Target: DUF2132 domain-containing protein from Psychromonas.

Target sequence: MTEKKPNNPLYGLKLELLLTEISDHYGWELLSEGMCIDRFQYHTGMKSTAKFLRNNQWAREKVENFYLYQYKNFPYPDNKQLAIPPRDRQIPSDQKTDKPADITEESIVQLDKASKLRIYKTVSSTIKQHTSEPAYDPSNPWGIK

Starting minibinder: SSEREYRRAKKQIRVIEELIEDMRNDVINLANIIRRALNTGDLREALELLEQALEDAREDREVFAEDFRGIRRRLRRILRFVRRQRRRARRRQ

Predicted starting complex, target first:
């Protein structure tokens, strides 16, 4: 009976409430930097952002990792747990939440490393690397003849 | 400066394109749920799918309202950039 309710604050947590909690604390600009999710720079509203996460599993799991190990400040678990979707992980009952951690270069690297264990097998991404942008032309900035 | 302004404007266009593509996919998904409801031979399943479609349409309306506000804001930024470039070109004549 208790095995259906893990000690995991993500259990039963709706994405909009999750997003509300972290954005209220950090703000969208810092969240975008902290998770390297460009869509947060262009946040249009809570409903749209939640829909983006539901449609992009890599981003959703990165946000869920952020919630657990940055916002709730749980210690990062071993690789066996990191290979499991964040909402399905077992958090030891002797672990307590702590004040939300500051976003640092170290925390950004650690979050990215932890999230890649699952993302590596998924090729789909909404964050695009723009590598073929035409050079700026002052006489024709839009490429119009 | 002008190169930076140009890159900023192009980025706004890319964001607009991404928002439109997401909305397009949402509309396609809604249409597919409705089609499934029309093609099932099970009345209980049809009811469940139509109730899901109604809720999805309600949510999409809210999502689209947010995204169109973002699109409109970005179009204004692009328009200001184009107007500045046209004014600069006239001064060089």
């Amino acid at each position: 009976m208790t095995e259906k309710k893990p000690n995991n604050p993500l259990y039963g947590l709706k994405l909009e409430l999750l997003l509300t909690e972290i954005s209220d604390h950090y703000g969208w600009e810092l969240l975008s930097e902290g998770m390297c999710i460009d869509r947060f720079q262009y946040h249009t509203g809570m409903k749209s952002t939640a829909k983006f996460l539901r449609n992009n599993q890599w981003a959703r799991e990165k946000v869920e990792n952020f919630y657990l190990y940055q916002y709730k400040n749980f210690p990062y678990p071993d690789n066996k747990q990191l290979a499991i979707p964040p909402r399905d992980r077992q958090i030891p009952s002797d672990q307590k939440t702590d004040k939300p951690a500051d976003i640092t270069e170290e925390s950004i690297v650690q979050l990215d490393k932890a999230s890649k264990l699952r993302i590596y097998k998924t090729v789909s991404s909404t964050i695009k690397q723009h590598t073929s942008e035409p050079a700026y032309d002052p006489s024709n900035p839009w490429g119009i003849k | 400066s002008s190169e930076r302004e140009y890159r900023r404007a192009k980025k706004q266009i890319r964001v607009i394109e991404e928002l439109i593509e997401d909305m397009r996919n949402d509309v396609i998904n809604l249409a597919n749920i409705i089609r499934r409801a029309l093609n099932t031979g099970d009345l209980r399943e049809a009811l469940e799918l139509l109730e899901q479609a109604l809720e999805d349409a309600r949510e999409d309306r809210e999502v689209f309202a947010e995204d169109f506000r973002g699109i409109r804001r970005r179009l204004r930024r692009i328009l200001r950039f184009v107007r500045r470039q046209r004014r600069r070109a006239r001064r060089r004549q």

All structures and binding outcomes here were predicted computationally, and none was measured.

## Mutant 1

R8E, K10R and Q12M scored below the parent, the starting design, and were dropped. Binder Glu8 gained a hydrogen bond to target Tyr42, and Met12 packed against that ring, which glutamine had only grazed. However, binder Lys10 had rested on target Trp142, while Arg10 found no steady partner.

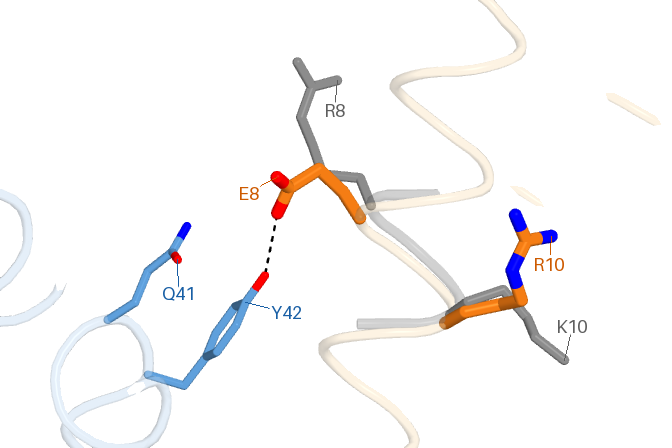
K10R and R8E near target Gln41 and Tyr42, with the old binder overlaid on the new pose (old side chains gray, new orange, target residues blue). These views use one predicted model apiece and draw its polar contacts as dashes; the text follows the consensus of the predictions, so the two can differ.

## Mutant 2

K10R, D60N and R74M scored far above the parent, and all three were carried forward. This time binder Arg10 left target Trp142 to pack against Glu133 and Pro134, forming a salt bridge with the glutamate. Binder Asn60 held target Lys51 by a hydrogen bond instead of a salt bridge, and Met74 kept the packing on target Tyr42. Binder Lys11 also paired with target Asp38. Better charge pairing may have helped, but no edit was tested alone.

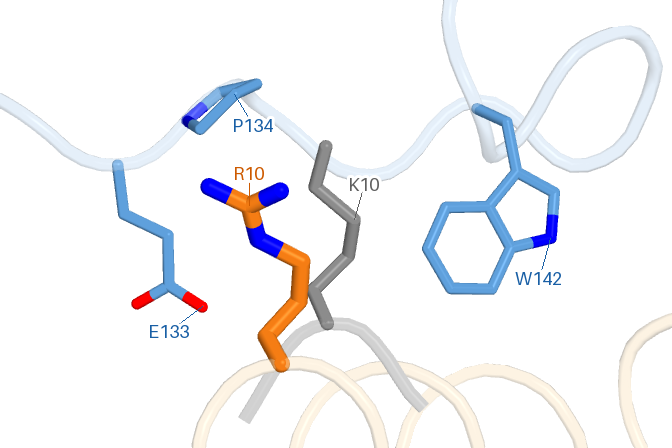
K10R with target Glu133, Pro134 and Trp142.

## Mutant 3

With R10L, D26W and I78D, predicted affinity was far lower than for the parent, now mutant 2. Binder Leu10 and Trp26, both uncharged, lost the salt bridges to target Glu133 and Lys51, while position 78 had no steady contact before or after. The pose shifted, and binder Tyr6 came off target Tyr136 and Pro141. Losing both charge pairs plausibly loosened the binder's first helix from the target.

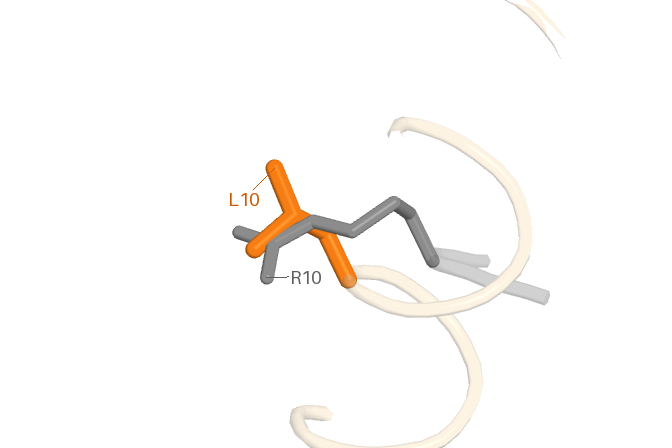
R10L, with the old binder overlaid on the new pose and no target residue near enough to draw.

## Mutant 4

Q12I, D67R and R92V scored about level with the parent and were not kept. Binder Ile12 still packed on target Tyr42, and Val92 gave up only glancing contacts. Binder Asp67 had hydrogen-bonded to target Thr44 and Ser48; Arg67 held on to Ser48 but sat near the like charge of target Arg39, with no evident net cost.

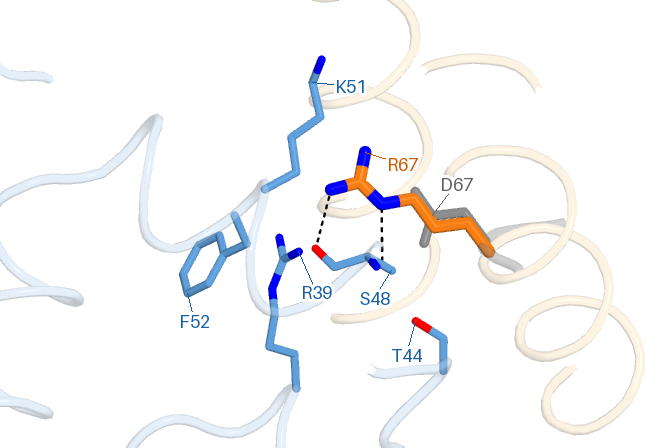
D67R among target Arg39, Thr44, Ser48, Lys51 and Phe52.

## Mutant 5

Q12L, E62M and I78M lowered predicted affinity. Binder Met62 still lay against target Lys47 but could not replace glutamate's salt bridge, a likely source of the decline. Binder Leu12 stayed on target Tyr42, position 78 remained without a steady partner, and binder Gln85 lost its packing on target Pro141.

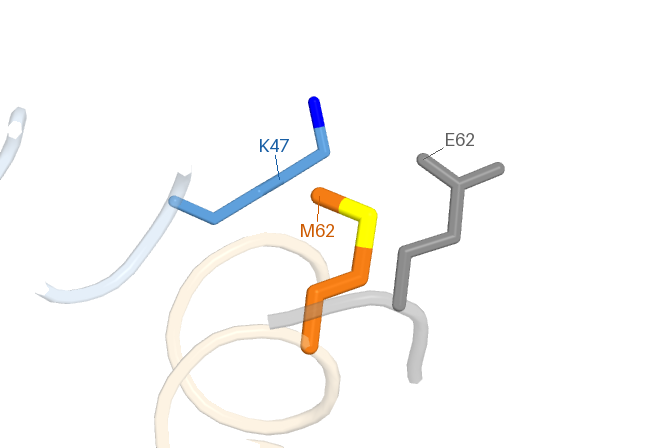
E62M beside target Lys47.

## Mutant 6

The mutant carrying Y6M, K11H and V82W scored below the parent. Binder His11 kept the packing on target Asp38 and Tyr42 but lost lysine's salt bridge to Asp38 and hydrogen bond to Gln41. Binder Met6 lost contact with target Tyr136 and Pro141, and Trp82 with target Trp142. The pose shifted, taking binder Ala9 and Ile13 off Trp142 too; tryptophan may have been too large for valine's place.

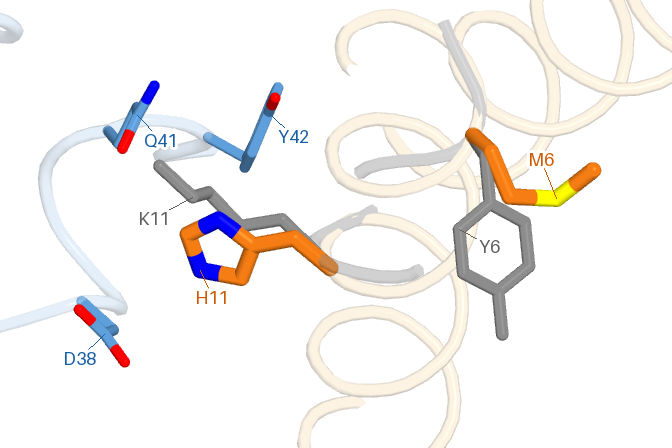
K11H and Y6M with target Asp38, Gln41 and Tyr42, the old binder overlaid on the new pose.

## Mutant 7

R8E, Q12M and D26N gave higher predicted affinity, and this mutant became the parent. Binder Glu8 hydrogen-bonded to and packed on target Tyr42, which arginine had only brushed, and Met12 stayed against that ring. Binder Asn26 traded a salt bridge with target Lys51 for packing on it and a hydrogen bond to target Asn55. Binder Asp56 now paired with Lys51, although binder Lys11 lost its bridge to target Asp38.

R8E and Q12M had also appeared in mutant 1, so either D26N or the background containing D60N and R74M presumably made the difference.

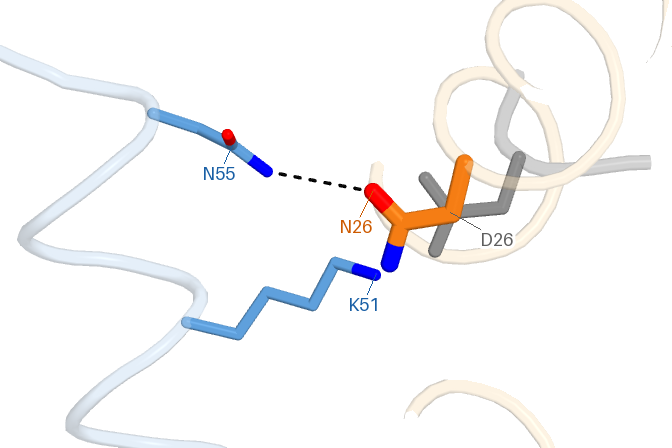
D26N with target Lys51 and Asn55.

## Mutant 8

Predicted affinity was lower with N26Y, R77Q and F81Y. Binder Tyr26 lost asparagine's contacts with target Lys51 and Asn55, and binder Asp56 lost its bridge to Lys51. Binder Tyr81 still packed on target Trp142, and Gln77 only skimmed target Tyr42, as arginine had. Together with mutant 3, this suggested that a large ring fitted poorly at position 26.

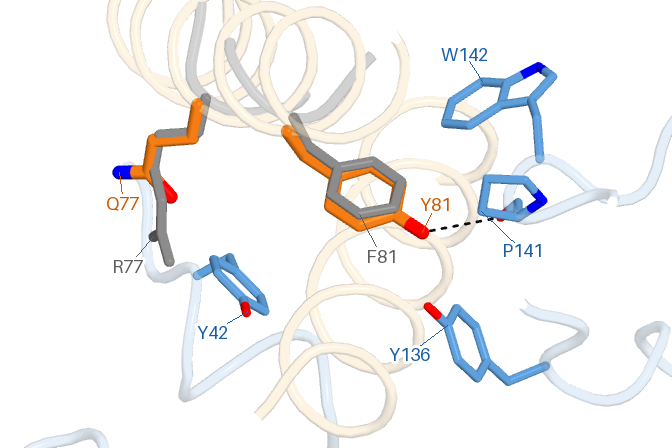
F81Y and R77Q with target Tyr42, Tyr136, Pro141 and Trp142.

## Mutant 9

Y6F, M12R and D67V left predicted affinity essentially unchanged, and the parent stayed. Binder Phe6 lost tyrosine's packing on target Tyr136, Pro141 and Trp142, while binder Arg12 remained on target Tyr42. Binder Val67 gave up the hydrogen bonds to target Thr44 and Ser48, but binder Glu66 gained one to Ser48, perhaps compensating.

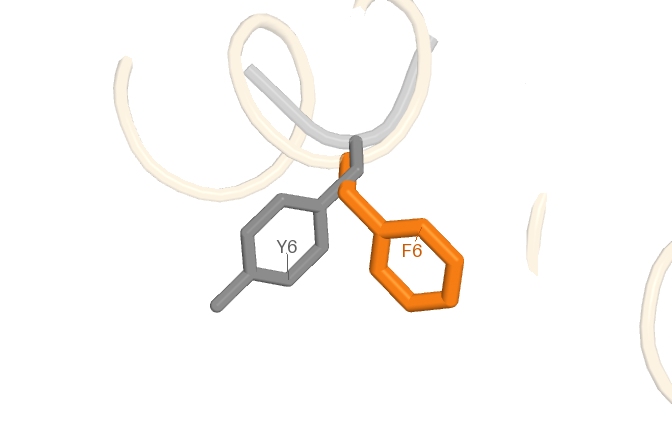
Y6F, with the old binder overlaid on the new pose and no target residue within drawing range.

## Mutant 10

R14N, F81I and R92M scored on a par with the parent and were set aside. Binder Asn14 lost arginine's salt bridges to target Asp38 and Glu133. Binder Ile81 scarcely reached target Trp142, where phenylalanine had packed, and Met92 lost a hydrogen bond to the backbone of target Pro138. The contacts did not explain why these losses were tolerated.

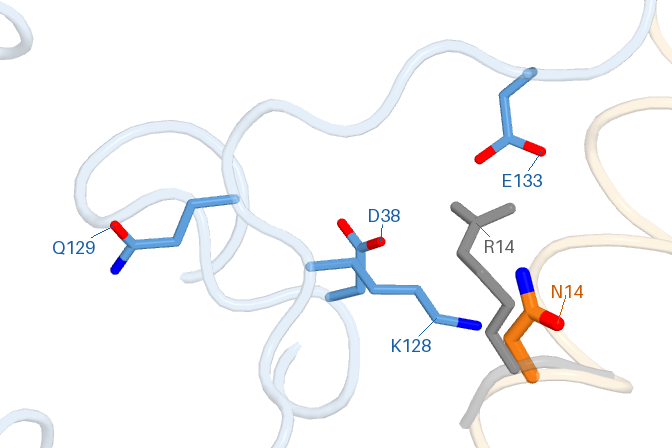
R14N with target Asp38, Lys128, Gln129 and Glu133.

## Mutant 11

R10H, L19M and E66R scored far below the parent. Binder Glu66 had hydrogen-bonded to the backbone of target Lys47 and Ser48, whereas Arg66 merely grazed target Thr44. A carboxylate can accept hydrogen bonds from backbone amides and arginine's side chain cannot, which may explain part of the drop. Binder His10 also lost target Glu133 and Pro134, and position 19 moved from target Thr44 to Arg39.

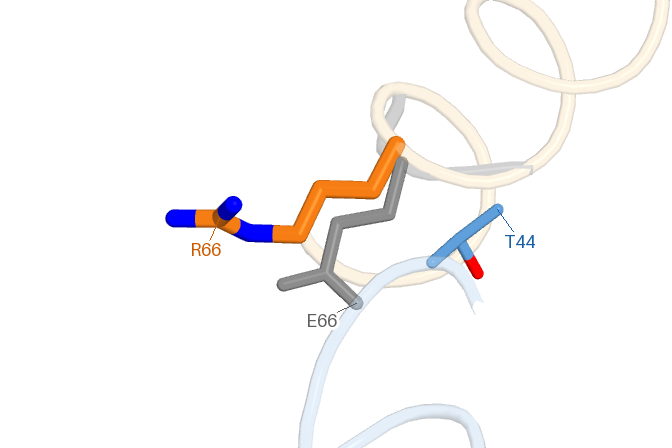
E66R near target Thr44, with the old binder overlaid on the new pose.

## Mutant 12

R10K, D56N and F68Y made little difference to predicted affinity and were not adopted. Binder Lys10 lost the contacts with target Glu133 and Pro134, and binder Asn56 lost the bridge to target Lys51. Position 68 had no steady contact either way. Arg10's salt bridge therefore seemed dispensable here, a caution against crediting it alone for mutant 2.

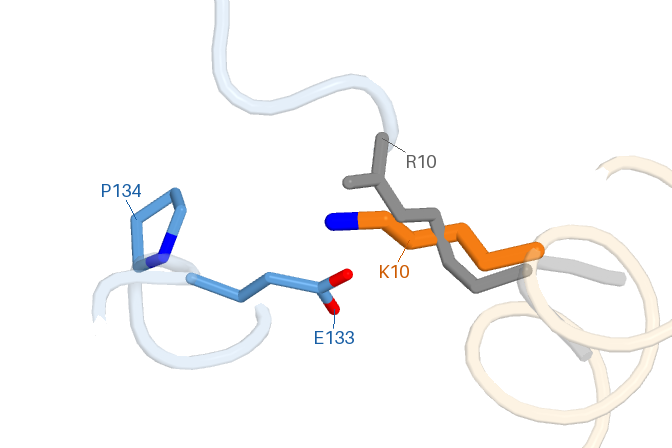
R10K with target Glu133 and Pro134.

## Mutant 13

With Y6A, A9G and D22G, the mutant scored about the same as the parent, which was retained. Binder positions 6 and 9 lost their packing around target Trp142, and Gly22 lost the salt bridge to target Arg39. In the shifted pose, binder Glu18 paired with Arg39 instead, possibly offsetting part of the loss.

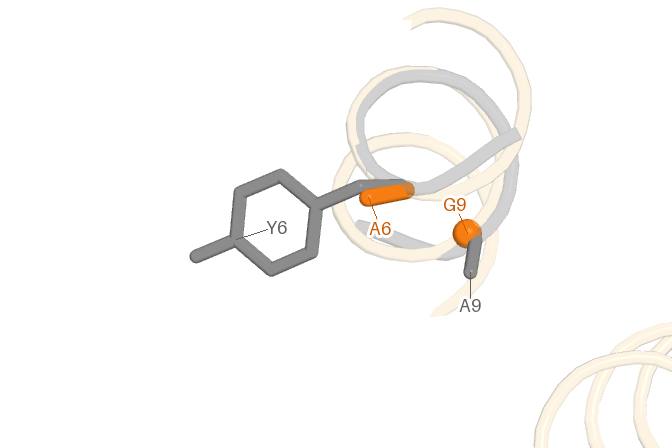
Y6A and A9G, with the old binder overlaid on the new pose and no target residue close enough to show.

## Mutant 14

M12F, D56W and V82L made predicted affinity far lower. Binder Phe12 still packed on target Tyr42, but binder Lys11 and Arg14 lost their contacts with target Asp38. Binder Trp56 lost the bridge to target Lys51, and Leu82 came off target Trp142. Since mutant 12 had tolerated losing that bridge, added bulk at one or more of these sites seemed the likelier cause.

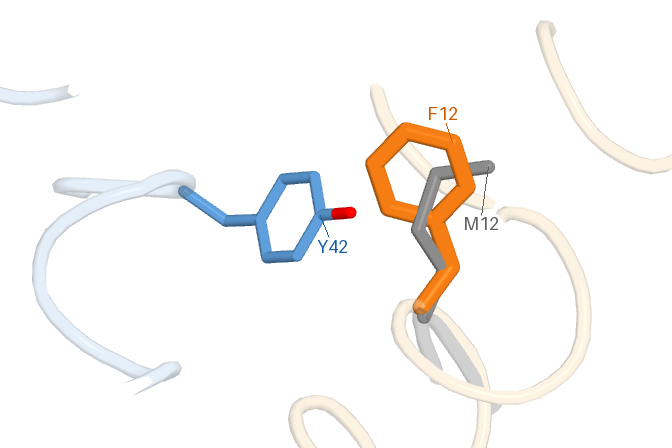
M12F beside target Tyr42, with the old binder overlaid on the new pose.

## Mutant 15

V63D, E66Y and R77M together scored far below the parent. Binder Asp63 formed salt bridges with target Lys47 and Lys51, replacing valine's packing on both and on Ser48. Binder Tyr66 hydrogen-bonded to the target backbone at Thr44 instead of Lys47 and Ser48, and binder Met77 lost a faint contact with target Tyr42. The new charge pairs apparently could not make up for the original fit.

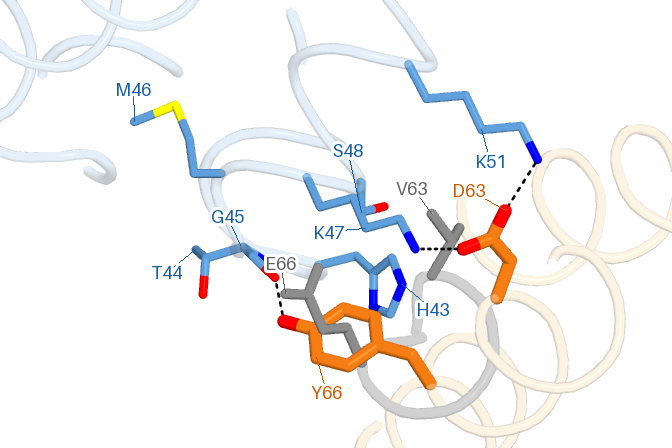
E66Y and V63D with target His43 through Ser48 and Lys51.

## Mutant 16

After M12I, D56Y and D67V, predicted affinity was lower than the parent's. Binder Ile12 stayed on target Tyr42, and Val67 again lost the hydrogen bonds to target Thr44 and Ser48; both residues had been tolerated in earlier mutants. That pointed tentatively to binder Tyr56, which lost the bridge to target Lys51 as binder Asn26 lost its hold on target Lys51 and Asn55.

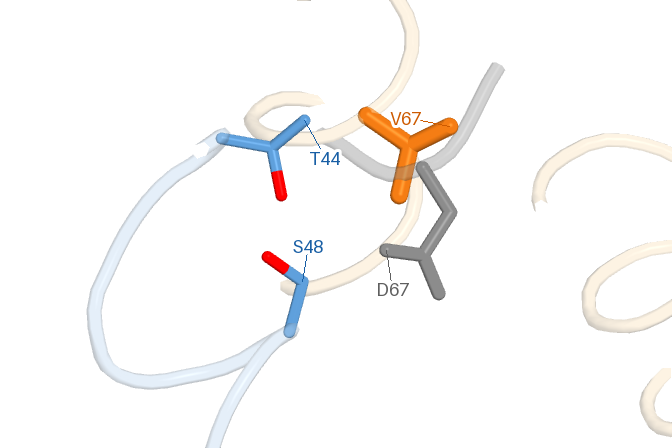
D67V with target Thr44 and Ser48.

## Final design and what the predictions favored

Mutant 7 was the best overall. Carrying R8E, K10R, Q12M, D26N, D60N and R74M, it scored far above the start and had a confidently predicted interface.

Final sequence: SSEREYREARKMIRVIEELIEDMRNNVINLANIIRRALNTGDLREALELLEQALEDARENREVFAEDFRGIRRMLRRILRFVRRQRRRARRRQ

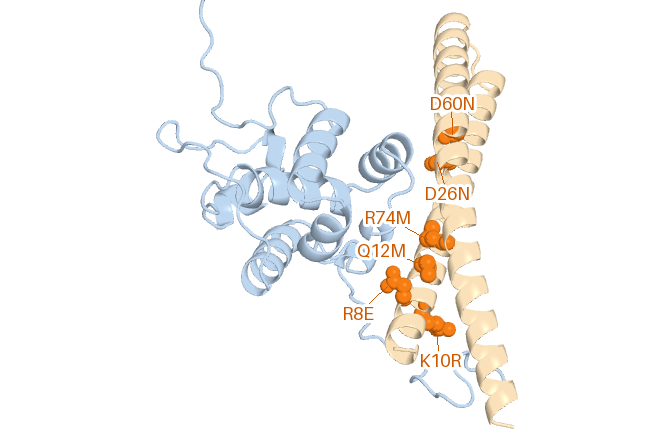
The final complex, with the target pale blue, the binder pale orange and side chains changed from the start as orange spheres.

Because edits came in groups, preferences at single positions remained inferences. Against the target's basic stretch from Lys47 to Lys51, the predictions favored binder Glu66 for backbone hydrogen bonds, a compact hydrophobic Val63 and an acidic Glu62. Target Lys51 was best surrounded by small polar side chains at binder positions 26, 56 and 60.

Binder Glu8, Met12, Val15 and Met74 covered target Tyr42, while a hydrophobic group including binder Ile13, Phe81 and Val82 met target Trp142. Near target Asp38 and Glu133, the predictions favored basic residues at binder positions 10 and 11. Binder positions 6, 14, 22 and 67 could lose contacts without a clear penalty.

The predictions argued against aromatic rings at binder positions 26 and 56, larger replacements for Val82, removing the charge at 10, 11 or 62, and giving up Glu66's hold on the target backbone.